The target is a solute-binding protein family 3/N-terminal domain-containing protein from Oxalobacteraceae.

Target sequence: MSFTRHLLAVILLSSKTLFASELVMAISNGSGMPMTDIRDEQLRGGILKELGDALGAQLHLQPRYLVLPRTRVEGALLRGHADLLCDLRPEWLDNQTFLWTDAIISNRMIVAMRRETPAPTSLDAIAGLRVGTVRGYRYPEVAHLQLQILRDNAANDSQNLEKLLLGRFDLIFTNRIYFDYQRKVHPERARLADHNLKITDFDTFCAVPARGKLGIEELNRAIAALKARGTIQSILARYRPHEPH

Starting minibinder sequence: MKEYRDMSPRQQELVDLRFQLEDAQEERAEARAARGEDDDAEEEEARLEREIARLQRLIAQFFQ

A model of the two together, with the target as the first chain:
């Protein structure tokens, strides 16, 4: 009894001194499923939570999620309030002082539509059409088309999809991970097309501050370990529709 | 589900007002988060609060 109480006291003190440092990931509240499940300003699930949890485990760091508006996440990284910001491309930011990890997630930018809408024969065939887009998103691979389409901005991905389903327009710019998830779970998923028109394949990365506490080489080693075990592939597969192959 | 192009002009106006309201609410959240960092964040928030109130009044008129 006495030895057990003294052992427990030592263990408790040792546990407090051995708590892992934090891995703070900035999360844009402008994203939604499958990337993020945000409720009450807290990250509750989605691809980025699973990625951050896996990175934390690999690095022996305690993950914490800092949920901010899309326009604030870059600044939080710059000011050291967060250690990394993921699901990004350098082409989407103006600030170029960050270090970038190796590629983590492969994705595809697409023209998506309702099931009854025939796919355009090419990207140039969308000229003169109304196309749903998201306010503040960049579409560099179709920059030449942006003066030739009737761009109809939505506040976020969910509104863009709801406008598509209402028939406000017949075509949207979106990414394959988002749209394939909606084809799995949306109440009106039967109305969403299987066909699409590819804009580009791209990878996303994490940005870290050049002078932050998280080293880029250690982070890349952790990413490589997750890739080698198939962890990232397994995370992504949970959010895909079940398609016969 | 009734498609937008099959709605009356009045129904289309209500749908567009609801989308405009959602967009203004998102922009207000962005302006609130920018307090202390953007010099004009409080002015922009106040502008958006007036716009939200205007949109809410217009939407309410559809139900009178």

All structures and effects described here come from computation, not from experiment.

## A34G

A34G, in the binder's first helix, gives stronger predicted binding than the starting design. Ala34 rests against target Arg72, whereas glycine only grazes it, and binder Glu26 gains a hydrogen bond to target Asn156. Removing the methyl group may let the helix settle differently against the target, which would account for a new bond some distance away. This variant becomes the template, the design on which further substitutions are made.

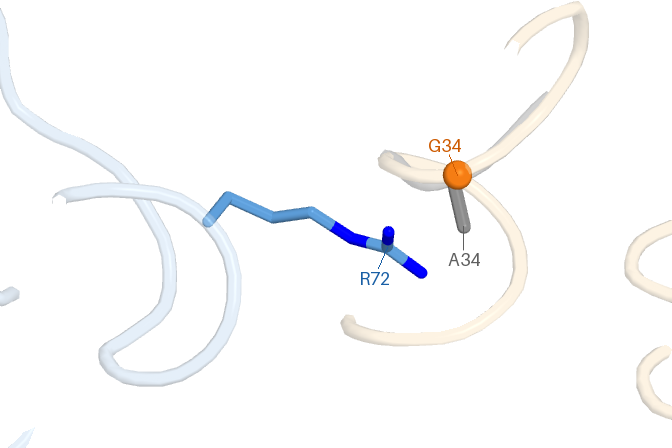
A34G beside target Arg72, with the old side chain in gray, the new residue in orange and the target in blue. Dashes in these pictures mark polar contacts in a single prediction; the text counts only contacts that most of the models share.

## E30K

With E30K, also in the first helix, predicted binding is much weaker than for the template. Glu30 forms a salt bridge with target Arg135 and a backbone hydrogen bond to target Arg72, while lysine finds no lasting partner. Binder Ala33 picks up a backbone hydrogen bond to Arg72, but binder Asp23 and Glu26 lose their respective contacts with target Ala155 and Asn156. Reversing the charge beside an arginine probably turns attraction into repulsion and unsettles the neighboring turns.

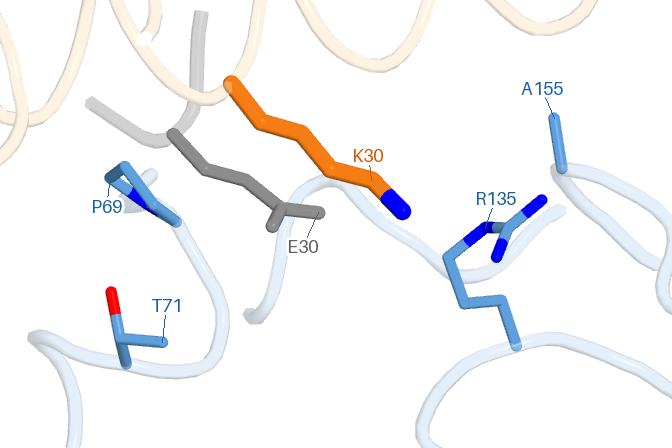
E30K with target Pro69, Thr71, Arg135 and Ala155.

## F19M

The calculation strongly disfavors F19M in the first helix. Phe19 lies against target Gln159, Glu162, Lys163 and Leu166, and makes a backbone hydrogen bond to Gln159. With methionine, the binder can no longer be placed reliably on the target. The broad, rigid ring appears to anchor it on this target helix, covering the leucine and the nonpolar stems of the polar side chains as a slender chain cannot.

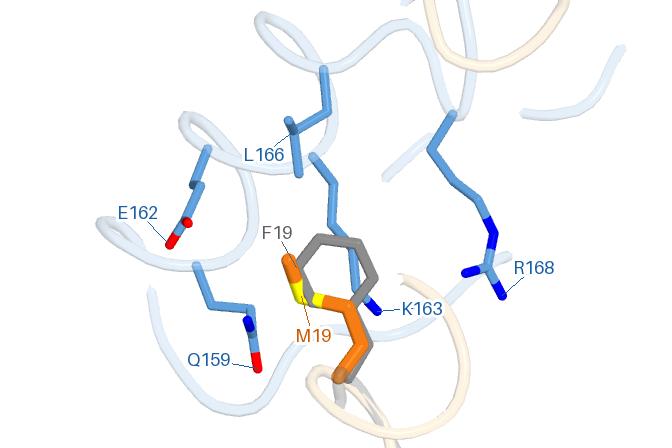
F19M with target Gln159, Glu162, Lys163, Leu166 and Arg168.

## D38Y

D38Y, in the loop between the binder's helices, underperforms the template in silico. Asp38 makes a salt bridge with target Arg72, and tyrosine keeps no steady hold on the target. An aromatic ring can in principle stack on an arginine, but here charge pairing seems to be the useful interaction.

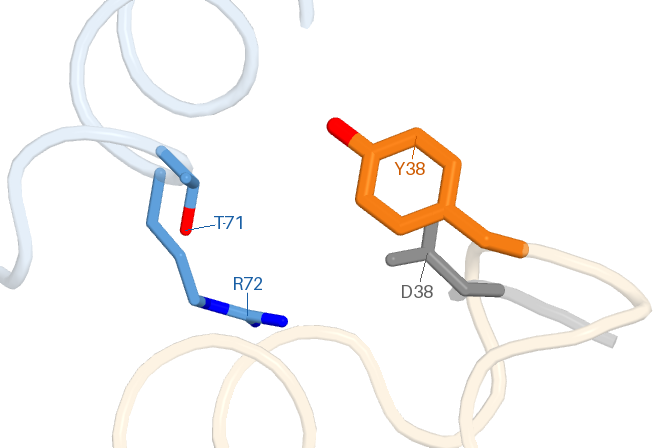
D38Y near target Thr71 and Arg72.

## D16W

Predicted binding weakens sharply with D16W in the first helix. The salt bridge from Asp16 to target Arg168 gives way to a glancing contact by tryptophan, and binder Tyr4 also loses its packing against that arginine. Farther along, the binder trades contacts with target Ala155 and Asn156 for hydrogen bonds to target Gln159 and Thr71. The aspartate may both attract Arg168 and hold it where Tyr4 can reach it.

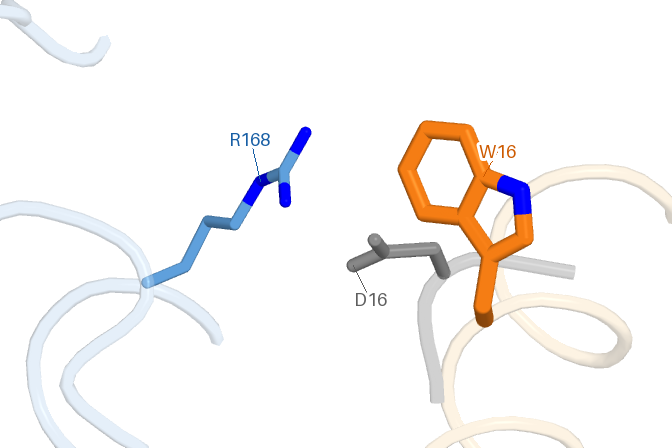
D16W beside target Arg168.

## E37K

The variant carrying E37K, in the loop between the helices, is disfavored by the calculation. Glu37 lies along target Arg79 and forms a salt bridge with it, whereas lysine brings a positive charge close to the same arginine. Binder Ala33 also loses contact with target Pro69. Repulsion in place of an ion pair is the likely cause.

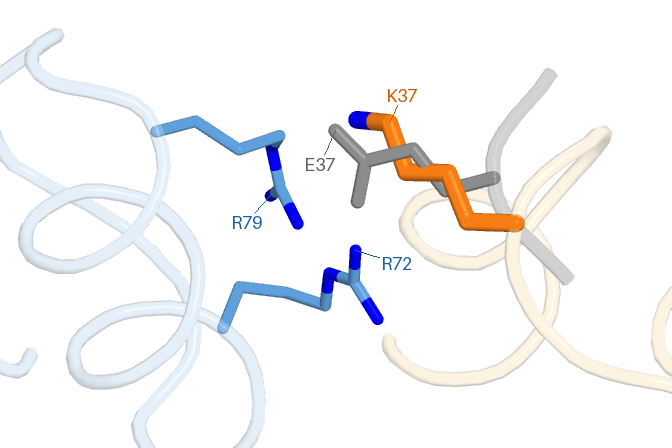
E37K with target Arg72 and Arg79.

## M7F

M7F, in the binder's N-terminal loop, weakens predicted binding. Methionine and phenylalanine both rest on target Leu166, so the contacts do not explain the difference. One possibility is that a flexible chain fits this spot more easily than a ring.

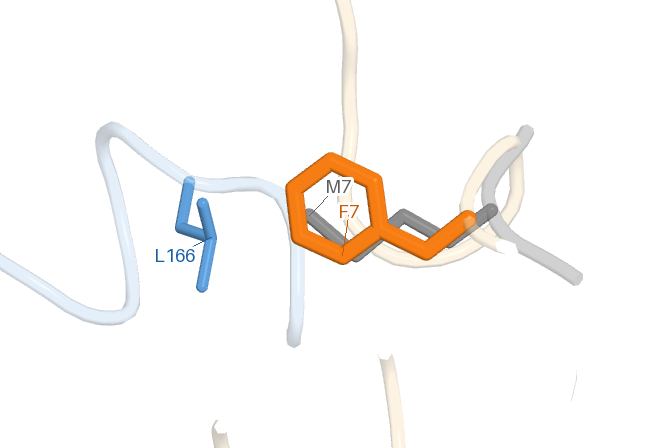
M7F beside target Leu166.

## E27W

The first-helix substitution E27W underperforms in silico. Tryptophan lies against target Arg135, just as glutamate does, and its larger surface brings no new partner. The contacts leave the loss unexplained, although the bulky indole may be awkward to accommodate beside the arginine.

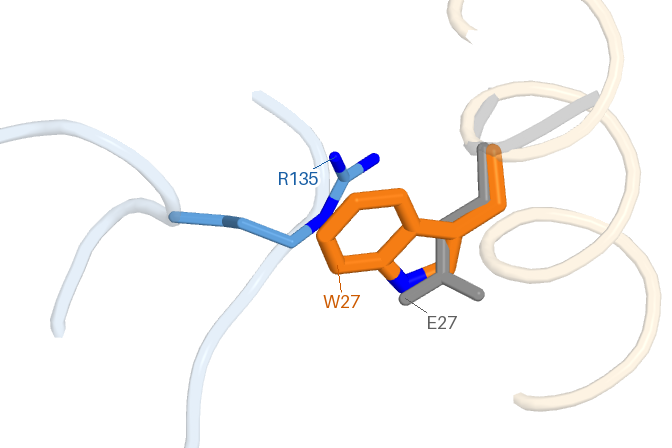
E27W beside target Arg135.

## V15F

V15F, in the first helix, leaves predicted binding about the same. Valine touches target Leu166, and phenylalanine extends to target Arg168 as well. Binder Glu30 gains a hydrogen bond to target Thr71, and binder Glu22 is no longer close to the like charge of target Glu162. However, binder Tyr4 and Phe19 both lose contact with Leu166. The new ring seems to take surface that its neighbors already use, so that gains and losses cancel. The template keeps valine.

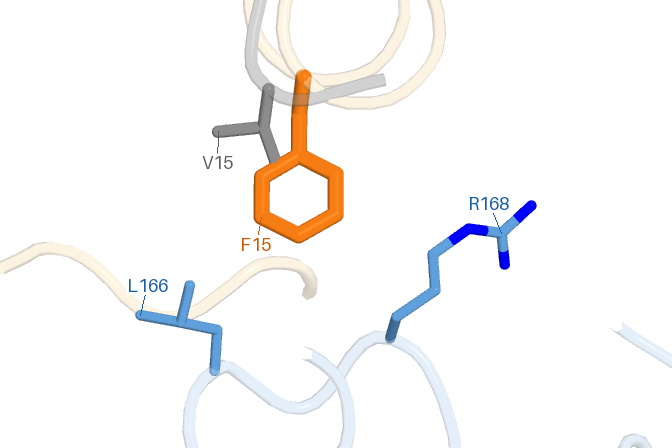
V15F with target Leu166 and Arg168.

## F19I

F19I falls far behind the template in silico. As with methionine, the model finds no dependable arrangement of the complex once the ring spanning target Gln159, Glu162, Lys163 and Leu166 is gone. Both replacements are hydrophobic, which suggests that this helical position depends on the size and flat shape of phenylalanine as well as its nonpolar character.

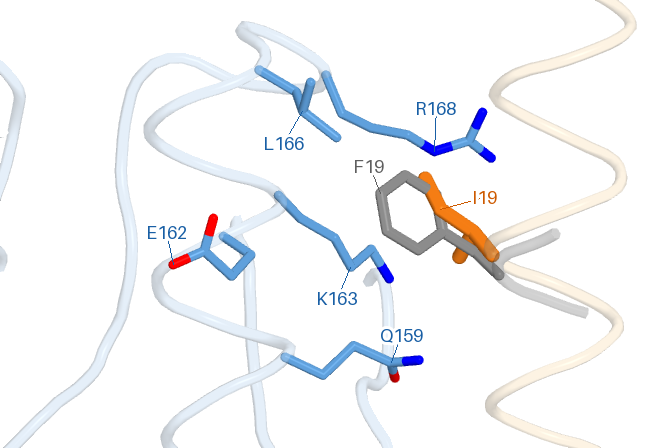
F19I with target Gln159, Glu162, Lys163, Leu166 and Arg168.

## E3S

The calculation is essentially indifferent to E3S in the N-terminal loop. Glu3 sits near another negative charge, target Glu116. Serine removes that pairing but only brushes target Leu166. Relieving the repulsion is apparently not enough by itself, and the substitution is not retained.

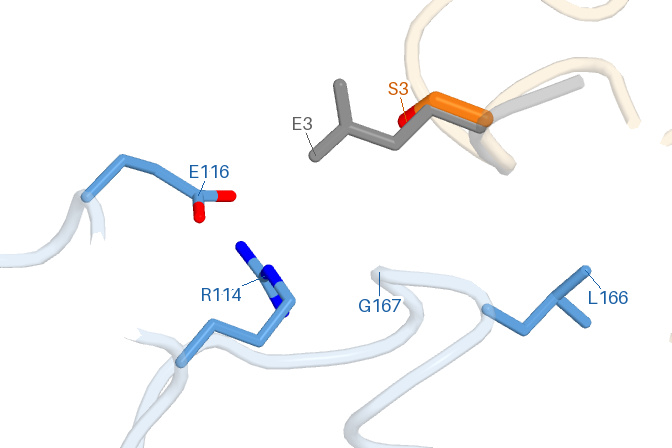
E3S with target Arg114, Glu116, Leu166 and Gly167.

## E27M

E27M outperforms the template in silico. Both glutamate and methionine lie against target Arg135, so no change of partner accounts for the gain. Methionine is nonpolar and pliable, and it may follow the arginine's side chain more closely than either glutamate or the rigid tryptophan. The template now carries E27M/A34G.

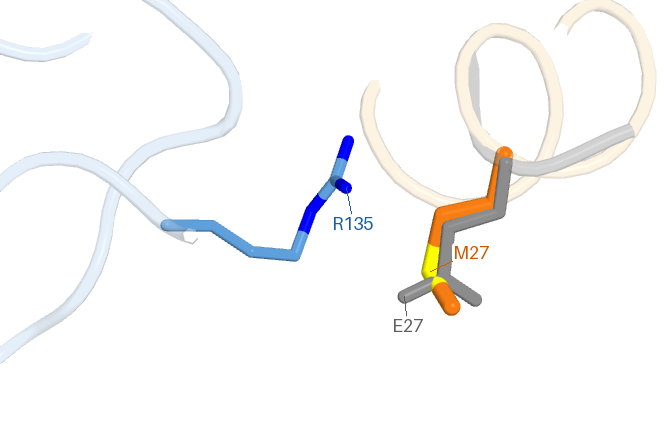
E27M beside target Arg135.

## E26Q

Predicted binding hardly changes with E26Q in the first helix. Glu26 forms a salt bridge with target Arg70, touches target Ala155 and hydrogen-bonds to target Asn156. Glutamine gives up the salt bridge, keeps the other interactions and adds a hydrogen bond to the backbone of Ala155. An amide can donate a hydrogen bond where a carboxylate cannot, which plausibly offsets the lost charge. Glu26 stays in the template.

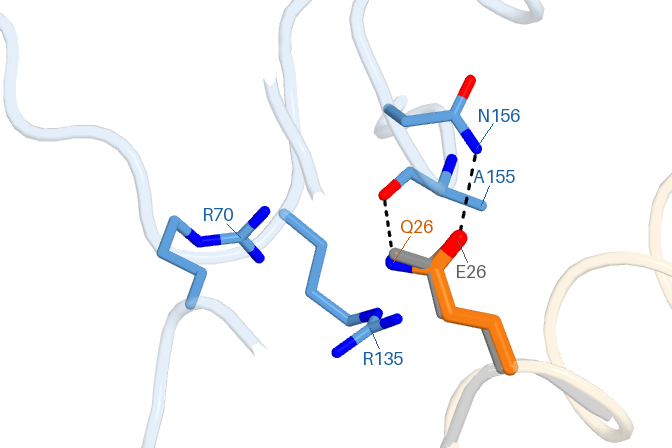
E26Q with target Arg70, Arg135, Ala155 and Asn156.

## E3M

E3M, in the N-terminal loop, is favored by the calculation. In place of a glutamate near target Glu116, methionine settles against target Arg114 and Leu166. Because serine removes the same charge without benefit, the gain probably comes from the added packing of a long, nonpolar side chain. The template becomes E3M/E27M/A34G.

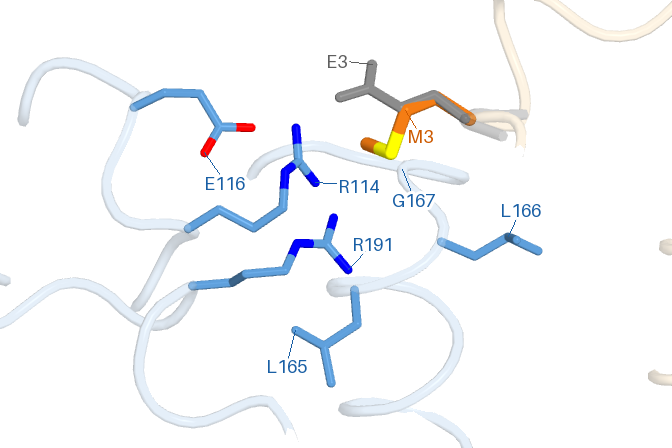
E3M among target residues including Arg114, Glu116, Leu166 and Arg191.

## E42D

E42D, in the binder's second helix, performs on a par with the template in silico. Neither glutamate nor aspartate engages the target consistently, and the charge is conserved, so there is little reason to expect a difference. The template is unchanged.

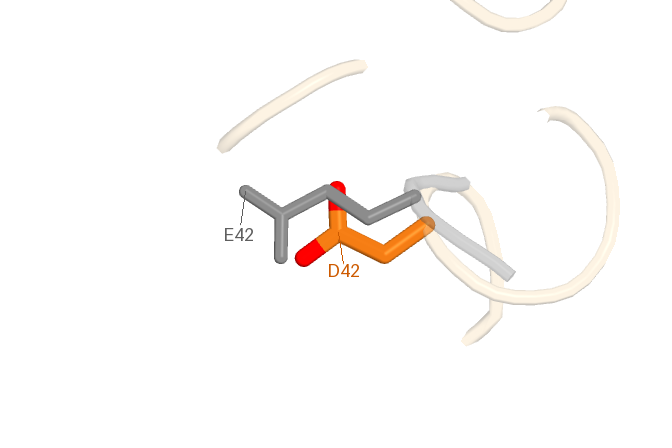
E42D, with no target residue near enough to be drawn.

## K2V

With K2V, near the binder's N terminus, predicted binding stays level. Lysine and valine each make only marginal contact with target Leu166. Binder Tyr4 gains a contact with target Gly167, while binder Glu22 stops packing against target Gln159. This side chain seems to contribute little, and the template keeps lysine.

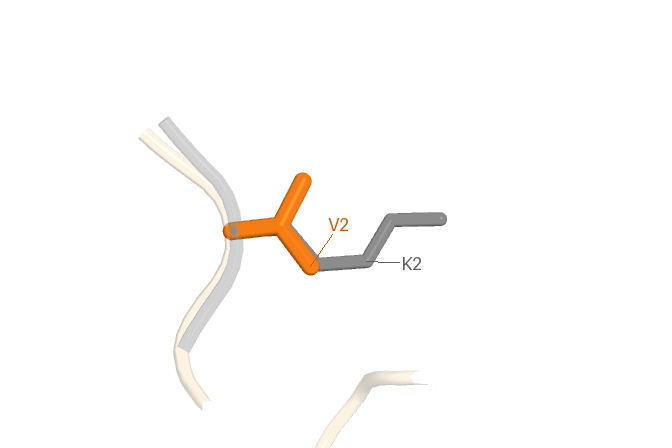
K2V, with no target residue close enough to show.

## M27D

The calculation disfavors M27D. Aspartate replaces methionine's packing against target Arg135 with a salt bridge, and binder Asp23 and Glu30 gain hydrogen bonds to target Gln159 and Thr71, respectively. Against this, binder Phe19 loses its backbone hydrogen bond to Gln159, binder Glu22 its packing there, and Asp23 its packing on Arg135. That arginine already has acidic partners in binder Asp23 and Glu30, so another may be worth less than a well-fitted nonpolar neighbor. Aspartate's low preference for helices could also contribute.

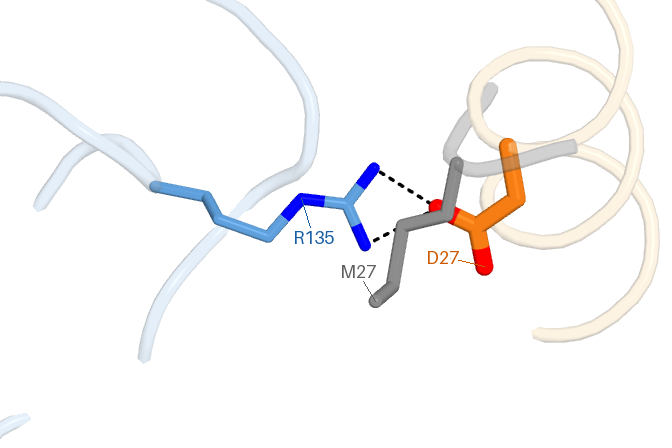
M27D beside target Arg135.

## D16Y

D16Y makes predicted binding far weaker. The salt bridge to target Arg168 disappears, and tyrosine establishes no lasting contact. Binder Tyr4, Met7 and Asp23 lose their packing against target Arg168, Leu166 and Arg135, respectively. New contacts from binder Met1 to target Leu165 and Glu188, and from binder Glu22 to target Asn156, do not compensate. Both aromatic replacements thus separate Tyr4 from Arg168, supporting the idea that Asp16 organizes this end of the interface.

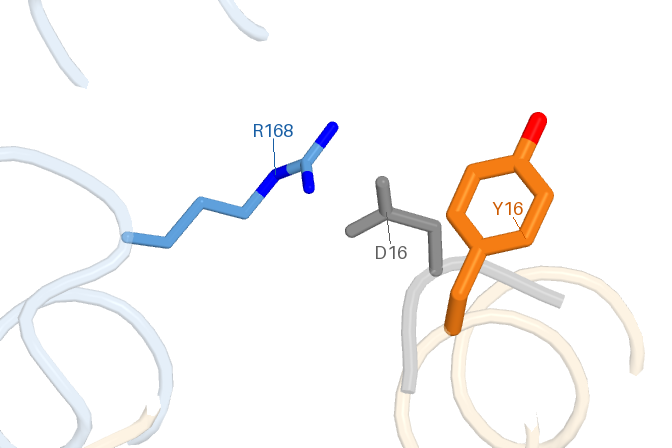
D16Y beside target Arg168.

## The resulting design

The best design is E3M/E27M/A34G. Its predicted binding is much stronger than that of the starting design, and its interface is modelled with confidence.

Final sequence: MKMYRDMSPRQQELVDLRFQLEDAQEMRAEARAGRGEDDDAEEEEARLEREIARLQRLIAQFFQ

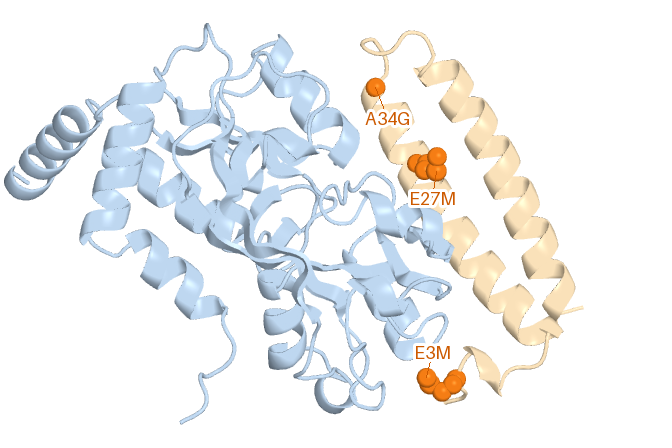
The whole final complex, with the target in pale blue, the binder in pale orange and the E3M/E27M/A34G positions as orange spheres.

## What the target asks of a binder

The predictions favor an aromatic anchor combined with acidic side chains facing the target's arginines. Binder Phe19 covers the target helix from Gln159 to Leu166, and neither methionine nor isoleucine can stand in for it. Among the acids tested, binder Asp16 and Glu30, paired with target Arg168 and Arg135, are the costliest to replace. Binder Glu37 and Asp38, facing target Arg79 and Arg72, also matter, whereas binder position 26 accepts an amide that offers another hydrogen bond.

Around these positions, the calculation prefers flexible nonpolar side chains: methionine at binder position 3 against target Arg114 and Leu166, at 7 against Leu166, and at 27 against Arg135. It also prefers glycine to alanine at binder position 34, beside target Arg72.

The predictions argue against lysine at binder positions 30 and 37, and against the aromatic rings tried at 7, 16, 27 and 38. They also caution against adding contacts for their own sake. A ring at binder position 15 gains nothing overall, and an extra salt bridge from position 27 does worse than methionine's packing, perhaps because each comes at the expense of interactions already in place.